Designing a small helical binder for ribosomal protein uS7

How can one small protein suit a surface that is charged at one end and oily at the other? That is the problem posed by a helix in the small ribosomal subunit protein uS7 of Helicobacter pylori, where lysines and acidic residues give way to methionine, alanine and aromatic rings.

The target's sequence: MRRRKAPVREVLGDPVYGNKVVTKFINKMMFDGKKSVAEKIIYKAFNKIEEKSGEKGIEVFEKALERVRPLVEVRSRRVGGATYQVPVEVRASRQQSLSIRWILEATRKRNERMMVDRLANELMDAASDKGAAFKKKEDVHKMAEANKAFAHYRW

The starting binder, a 92-residue minibinder: QESEESPEEKIEKLQKAALKLGNYIAGNFEELIKKAKAKGSSEEVIEKLEEKKKIVESLIKEAKENPEDAAEVMPKLMPLFEASMEFKENHQ

The two are predicted to dock like this:
């Protein structure tokens, strides 16, 4: 029998879909604590996605995060006086955090005038294996692959 | 099984890896050059990117023509890969 409340706080689902990942994204996107502004941006972006693609914005959003999620990355390790990049598997919580971060970073660097358009376009691109966030995932995976091949030669 | 690879199999495997990586990196620089031109970047910026791409192409040629050199080519490609990556690594 439990003697206290669960030690882990749950992230609440978002107001529209009850989706915890949407809430995590809103929290990472919000500027100066302005959660309502971030909420308006993401929900308008979902509407834009539906207008342009015919798919539900939430479904494109989930697909985008899945496509950008890295499975492996490299970490620095010192071996025999030299520094090498060593491939490591990425745990699930970090995979989600990185996909959110990379989509937001890519969104912010886009050239569209309005944030709604930047986010909608980046999400659609990422869901289609395009865009800067997906490219970041590809680069991270290629770096890990290359370091695995080089390590094989050395050992 | 890997401990039983012939020397020729090891060379071929590493050559394929070097060519695959080199071609990927050259593609990254090609994209960077296209973006820099479209953005109106200075000729100096574009020339520096072109020079890095040429170095990558030279390394690809070296590994292709001299399979035994692939072990030396791989570490030379790594700094060029980092230079070709569009996003910064995340830091604390």
């Amino acid at each position: 029998m439990r003697r206290r409340k669960a030690p882990v706080r749950e992230v609440l689902g978002d107001p529209v879909y009850g989706n915890k990942v949407v809430t995590k994204f809103i929290n990472k996107m919000m500027f100066d604590g302005k959660k309502s502004v971030a909420e308006k941006i993401i929900y308008k972006a979902f509407n834009k996605i539906e207008e342009k693609s015919g798919e539900k914005g939430i479904e494109v959003f989930e697909k985008a995060l899945e496509r950008v999620r890295p499975l492996v990355e490299v970490r620095s390790r010192r071996v025999g006086g030299a520094t090498y990049q060593v491939p490591v598997e990425v745990r699930a919580s970090r995979q989600q955090s990185l996909s959110i971060r990379w989509i937001l970073e890519a969104t912010r660097k886009r050239n569209e005038r309005m944030m709604v358009d930047r986010l909608a376009n980046e999400l659609m691109d990422a869901a289609s294996d395009k865009g800067a966030a997906f490219k970041k995932k590809e680069d991270v995976h290629k770096m890990a692959e290359a370091n695995k091949a080089f390590a094989h030669y050395r050992w | 099984q890997e401990s039983e690879e012939s020397p020729e199999e090891k060379i071929e495997k590493l050559q394929k890896a070097a060519l695959k990586l080199g071609n990927y990196i050259a593609g990254n620089f090609e994209e960077l050059i296209k973006k820099a031109k479209a953005k109106g970047s200075s000729e100096e910026v574009i020339e520096k990117l072109e020079e890095k791409k040429k170095i990558v192409e030279s390394l690809i040629k070296e590994a292709k023509e001299n399979p035994e050199d692939a072990a030396e080519v791989m570490p030379k490609l790594m700094p060029l890969f980092e230079a070709s990556m569009e996003f910064k690594e995340n830091h604390q």

All structures and binding changes here are computed predictions, not measurements.

The binder meets the target with its first and third helices. At the charged end, binder Y24 and N28 hydrogen bond to target K135 and D139. In the middle, binder F81 lies against target D139, K142 and M143. At the aromatic end, binder L14 and A71 touch target Y153, and binder M74 touches target F150. Each round makes its replacements in the binder, starting from the running best.

In round 1, what K20H/P75F does to predicted binding is leave it about as is. Binder K20 has a salt bridge with target E145 but also sits near the like charge of K142, and histidine gives up both. The new F75 reaches target F150. Gains and losses may cancel, and neither replacement is kept.

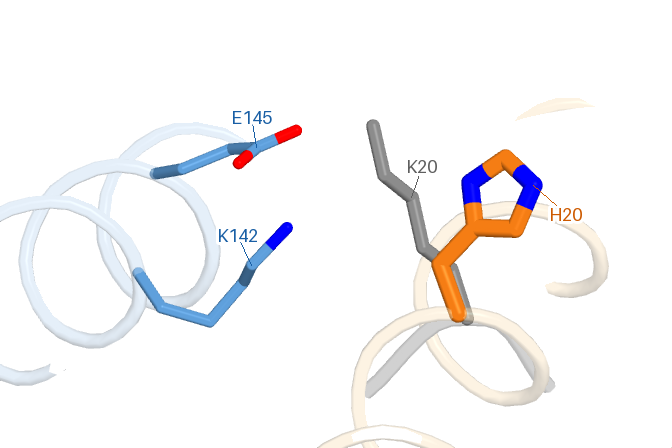
K20H beside target K142 and E145, with the old side chain gray, the new one orange and target residues blue. Here and below, any dashes link polar atoms that lie close in one sampled model; the text follows the consensus of the predictions, so the two can differ.

Round 2 tries Y24K, and in silico the variant's affinity declines steeply. The tyrosine rests on target D139 and K142, and hydrogen bonds to K135 and D139, including the latter's backbone. With lysine there is no reliably placed complex. A lysine might pair with target D139, but it lacks the ring and is probably repelled by K135 and K142.

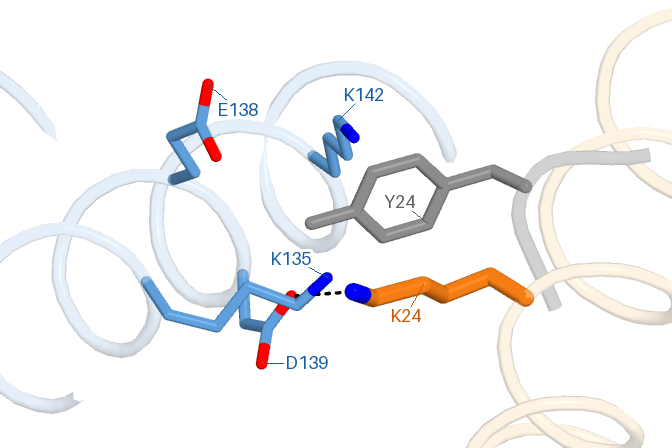
Y24K among target K135, E138, D139 and K142.

With E5K/E82K in place in round 3, predicted binding stays about level. Binder position 5 lies in a loop and makes no lasting contact either way. Binder E82 only grazes target Q85 and M143, while K82 settles against them. The closer contact brings no evident gain, so the starting design remains the running best.

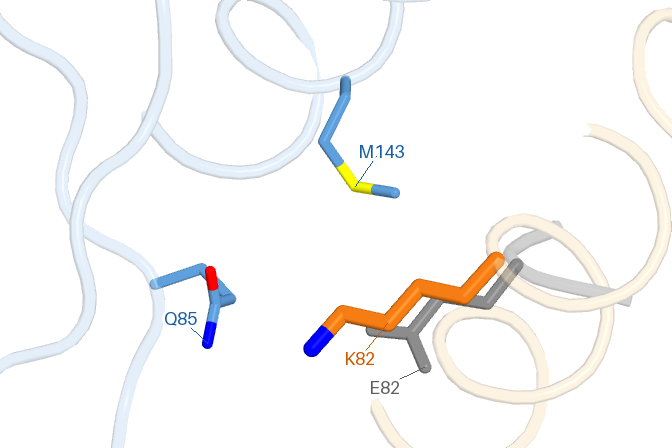
E82K next to target Q85 and M143.

In round 4, what Y24S/M78N does to modelled binding is weaken it greatly, leaving the binder's placement uncertain. Serine is probably too short to reach the tyrosine's partners, and asparagine puts a polar amide where binder M78 brushes target M143, A146 and N147. Losing Y24 could be enough, so the cost of M78N is unknown.

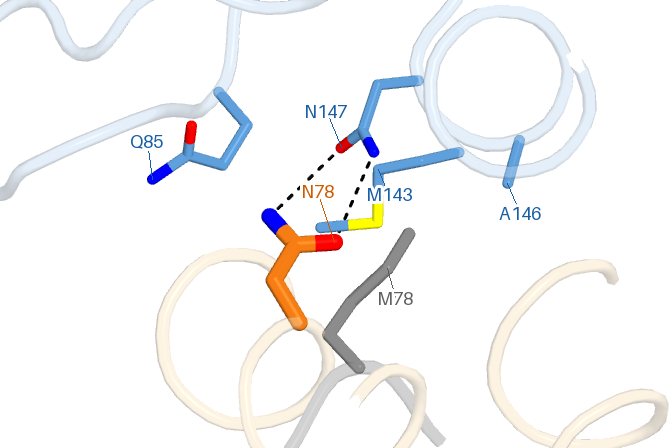
M78N facing target Q85, M143, A146 and N147.

Round 5 tries A71P, and in silico affinity improves over the running best. Proline touches target Y153 as alanine does, and binder I11 now meets that ring too. Proline's rigid ring may help set the two binder helices around the tyrosine. A71P is carried forward.

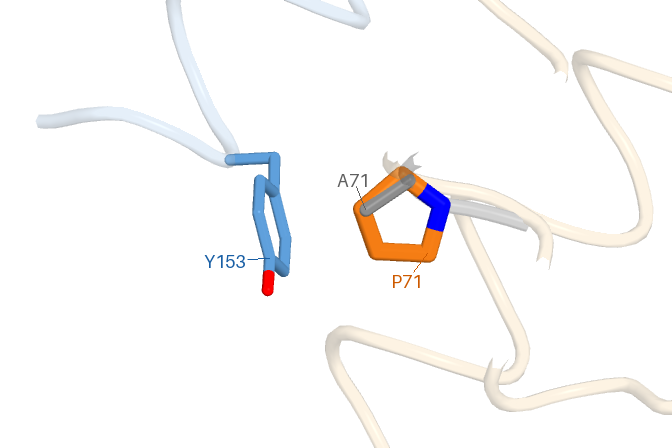
A71P beside target Y153.

With N28D/M74D in place in round 6, predicted binding falls sharply. Binder D28 trades hydrogen bonds to target K135 and D139 for a salt bridge with K135 and a like charge beside D139. Binder M74 covers target A146 and F150, whereas D74 touches only F150. Binder I11 and P75 also lose their respective contacts with target Y153 and F150. Charge repulsion and a carboxylate on an oily surface are both plausible costs.

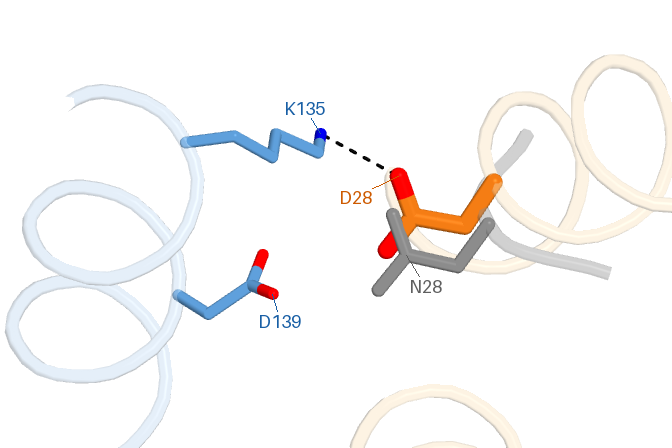
N28D with target K135 and D139.

In round 7, what P75K does to predicted binding is leave it much the same. Binder P75 leans on target F150 in the running best, and lysine does likewise, perhaps through its hydrocarbon stem. The position seems tolerant, as round 1 also suggests, and the proline stays.

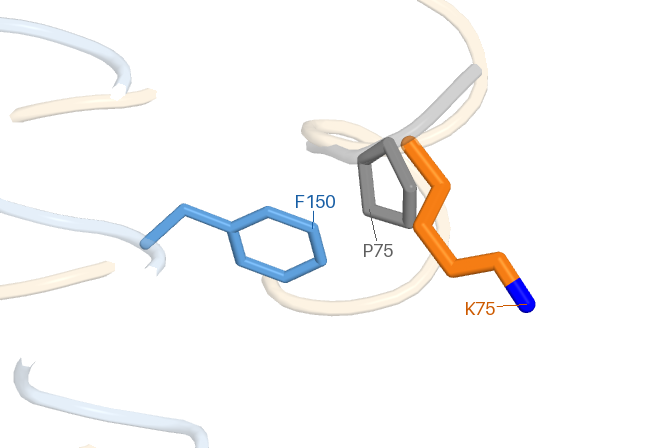
P75K beside target F150.

Round 8 tries I11V/F81Q/E89F, and computed affinity drops far below the running best, with no dependable bound arrangement. Valine shortens a side chain that touches target Y153. Glutamine replaces the ring lying on target D139, K142 and M143, and phenylalanine cannot keep binder E89's salt bridge with target K136. Any of these could contribute.

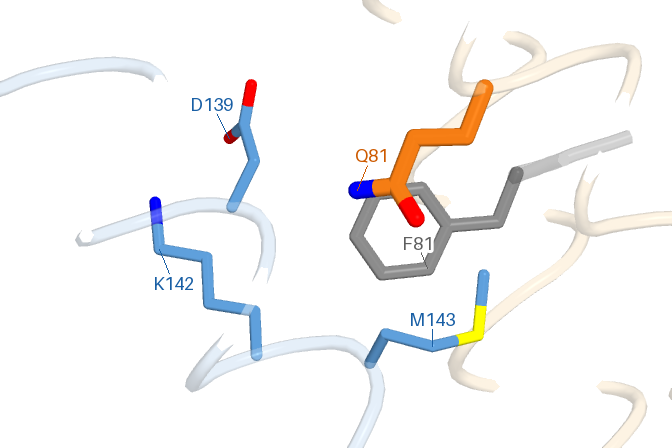
F81Q against target D139, K142 and M143.

With L14F/F81Q/Q92E in place in round 9, predicted binding falls steeply, and the model cannot place the binder with confidence. Binder L14 sits on target Y153, while binder Q92 only skims target K109. Sharing F81Q with the previous round suggests that a polar amide suits position 81 poorly, though it is never tested alone.

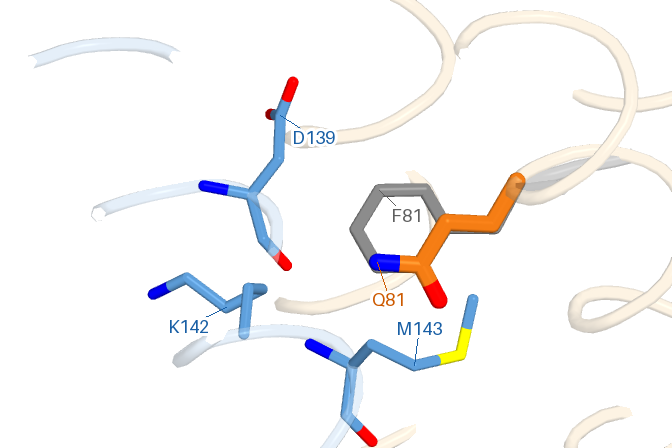
F81Q near target D139, K142 and M143, with the variant laid onto the earlier design's pose.

In round 10, what P79A/E86D does to predicted binding is strengthen it. Neither position holds a steady target contact before or after, so their own contacts do not explain the gain. Elsewhere, binder K10 now reaches target Y153 and binder M78 reaches target F150. Removing a proline from within the third helix may let it sit better, but the two replacements are not tested apart. Both join A71P in the running best.

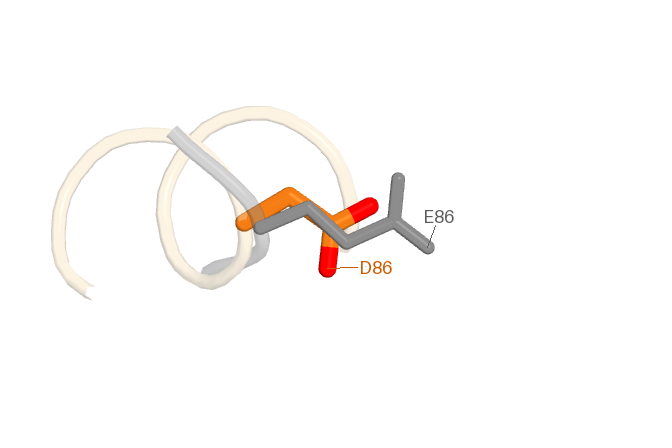
E86D, with no target residue close enough to be drawn.

Round 11 tries M74D/M85K/E89D, and in silico affinity declines greatly, with no trustworthy complex to inspect. Charges replace the binder methionines that cover target A146 and F150 (M74) and target D139 (M85), and the acid paired with target K136 is shortened. Any attraction between the new lysine and target D139 apparently cannot offset the losses.

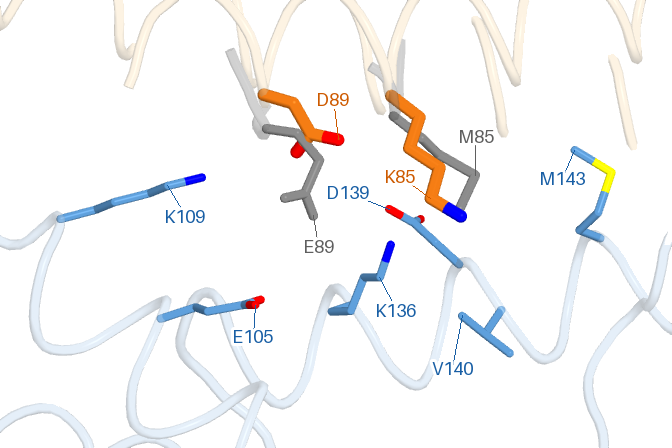
M85K and E89D laid onto the earlier design's pose, near target residues including K136, D139, V140 and M143.

With A17W/M78W/M85K in place in round 12, modelled binding falls a long way, and the binder's position becomes unclear. Binder A17 just brushes target A149, and binder M78 now fits against target A146, N147 and F150. Tryptophan may be too large for either space, though M85K could also be responsible.

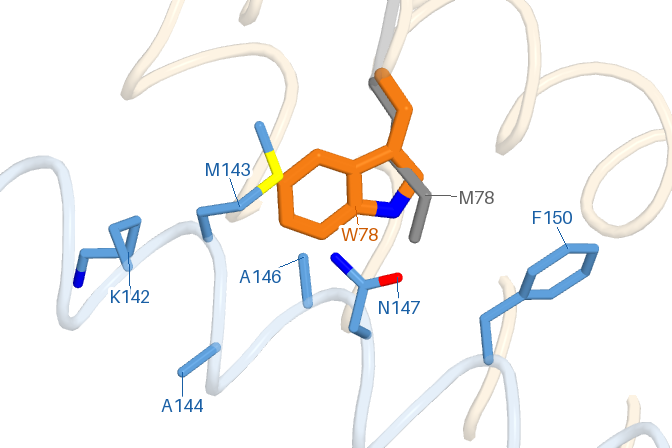
M78W laid onto the earlier design's pose, near target residues including M143, A146, N147 and F150.

In round 13, what M78Y/F81Y/E89K does to predicted binding is weaken it severely, again without a reliable structure. The tyrosines bring bulk and hydroxyl groups into the middle of the interface, and E89K turns the partner of target K136 into a like charge. Crowding and repulsion are both reasonable suspects.

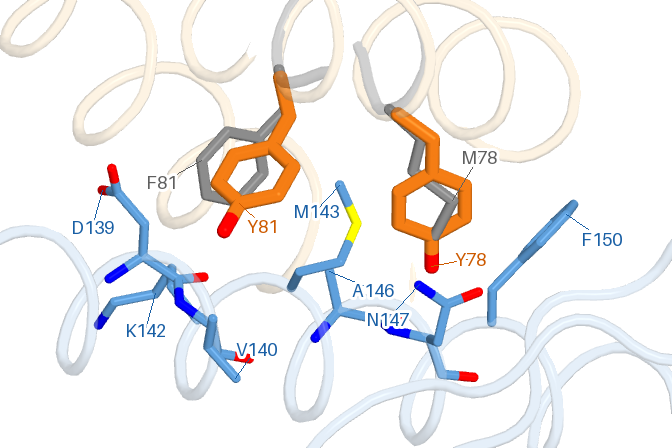
M78Y and F81Y laid onto the earlier design's pose, along target residues including D139, M143, A146 and F150.

Round 14 tries F81W, and computed affinity declines sharply relative to the running best. No convincing bound arrangement remains, and here a single replacement is responsible. Tryptophan is still aromatic and largely hydrophobic, so its size or shape probably fits badly against target D139, K142 and M143.

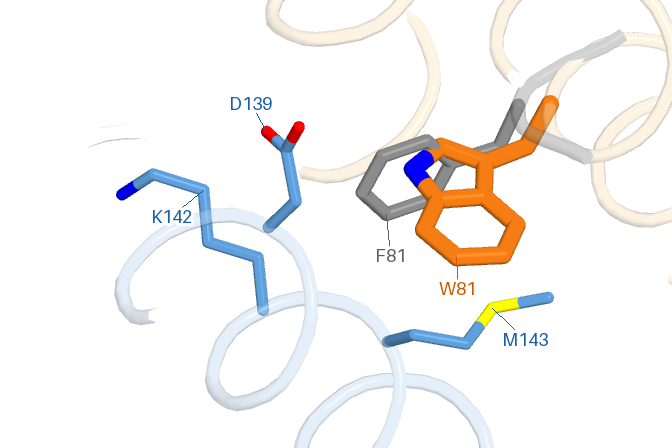
F81W beside target D139, K142 and M143.

With M78I/F81M/E82Q in place in round 15, predicted binding rises. Binder I78 keeps the contacts with target A146, N147 and F150, while binder M81 keeps target D139 and M143 but lets go of K142. Binder Q82 rests on target M143, which the glutamate only grazes, and binder M85 gains target V140. A slimmer, flexible side chain at 81 may let the helices nest better, but the credit belongs to the set. All three are carried forward.

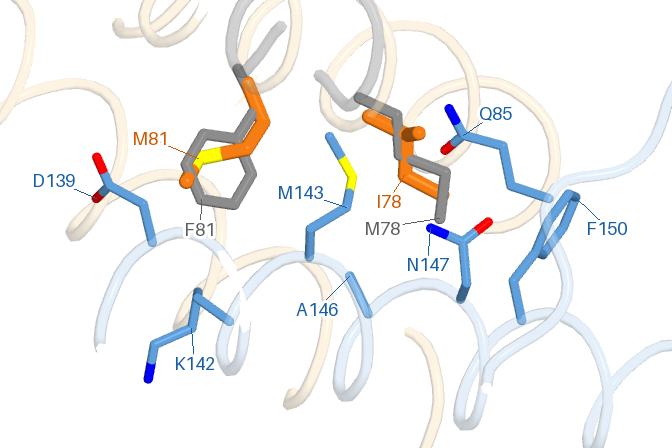
M78I and F81M along target residues including D139, M143, A146, N147 and F150.

In round 16, what Y24H/P71Y does to predicted binding is weaken it. Histidine touches target E138 and K142 and still hydrogen bonds to D139, but loses the bonds to K135 and the D139 backbone. Binder Y71 keeps target Y153 and adds R154. The thinner hydrogen bonding, the loss of the proline, or both may outweigh that added contact.

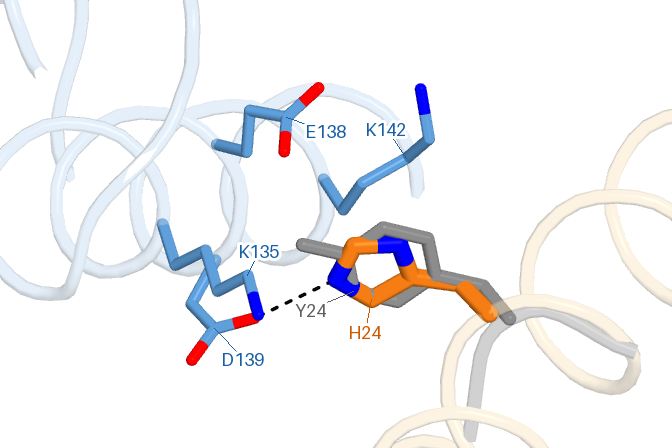
Y24H among target K135, E138, D139 and K142.

Round 17 tries K10Q/L14F/E89V, and in silico affinity falls far below the running best. Binder Q10 leaves target Y153, and binder V89 has no salt bridge to target K136. Binder F14 touches target F150 and Y153 just as leucine does. Elsewhere, binder I78 exchanges target N147 for M143, and binder K88 loses its salt bridge with target D139. The lost charge pairs are a plausible cause, though the larger ring at 14 may also shift the fit.

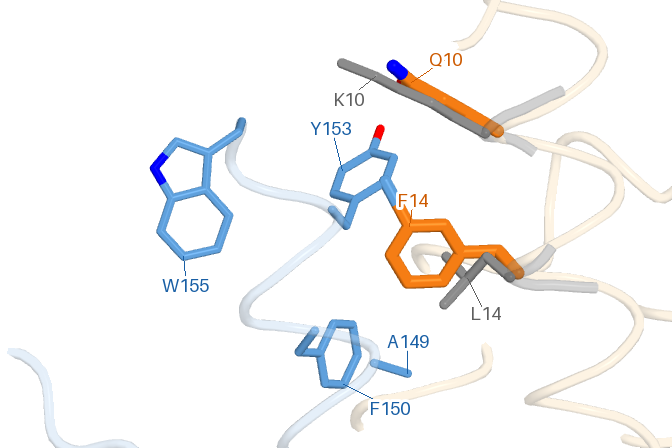
L14F and K10Q near target A149, F150, Y153 and W155.

With Y24K/E31D/P71F in place in round 18, predicted binding falls heavily, and no placement of the binder is dependable. Binder E31 makes only glancing contact with target K135, and binder P71 lies on target Y153. Y24K alone produces a similar loss in round 2, so little can be learned about its companions.

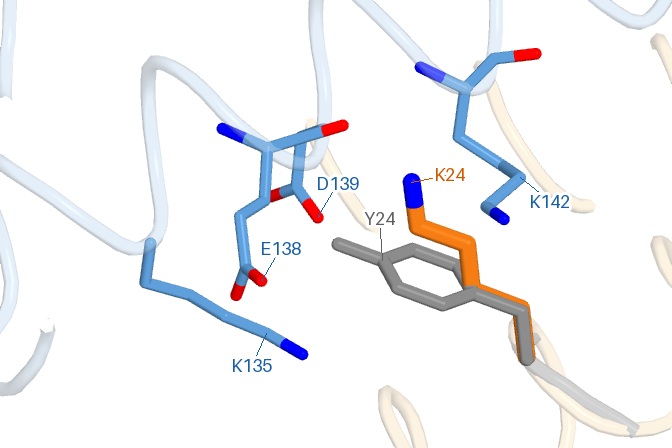
Y24K laid onto the earlier design's pose, with target K135, E138, D139 and K142.

The best design overall is the one from round 15, carrying A71P/M78I/P79A/F81M/E82Q/E86D. It is predicted to bind far better than the starting design, and its interface is modelled with confidence.

Its sequence: QESEESPEEKIEKLQKAALKLGNYIAGNFEELIKKAKAKGSSEEVIEKLEEKKKIVESLIKEAKENPEDAPEVMPKLIALMQASMDFKENHQ

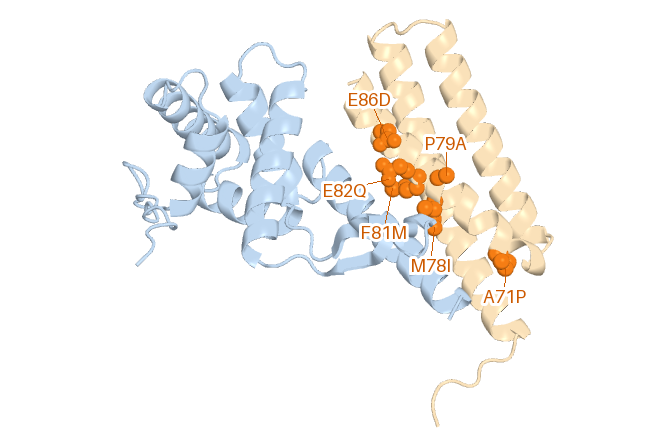
The whole final complex, with the target pale blue, the binder pale orange and the side chains that differ from the start as orange spheres.

At the target's charged end, the predictions favor well-matched polar partners. The clearest is binder Y24, which offers a ring to target D139 and K142 and hydrogen bonds to K135 and D139. Binder N28 beside it, and binder E89 opposite target K136, also look worth keeping, although they are only ever changed alongside other positions.

In the middle, the predictions favor medium-sized hydrophobic side chains: binder M74, I78, M81 and M85, running from target F150 back to D139, with neutral Q82 against target M143. Tryptophan at 81 is the clearest thing to avoid. Combined replacements also argue against large rings at 78, polar amides at 78 or 81, and charges at 74 or 85.

At the aromatic end, the predictions favor binder P71, with K10, I11 and L14 gathered around target Y153, while binder position 75 accepts varied side chains. The gain with P79A/E86D suggests that residues without target contacts matter too, perhaps by setting how the third helix presents its face.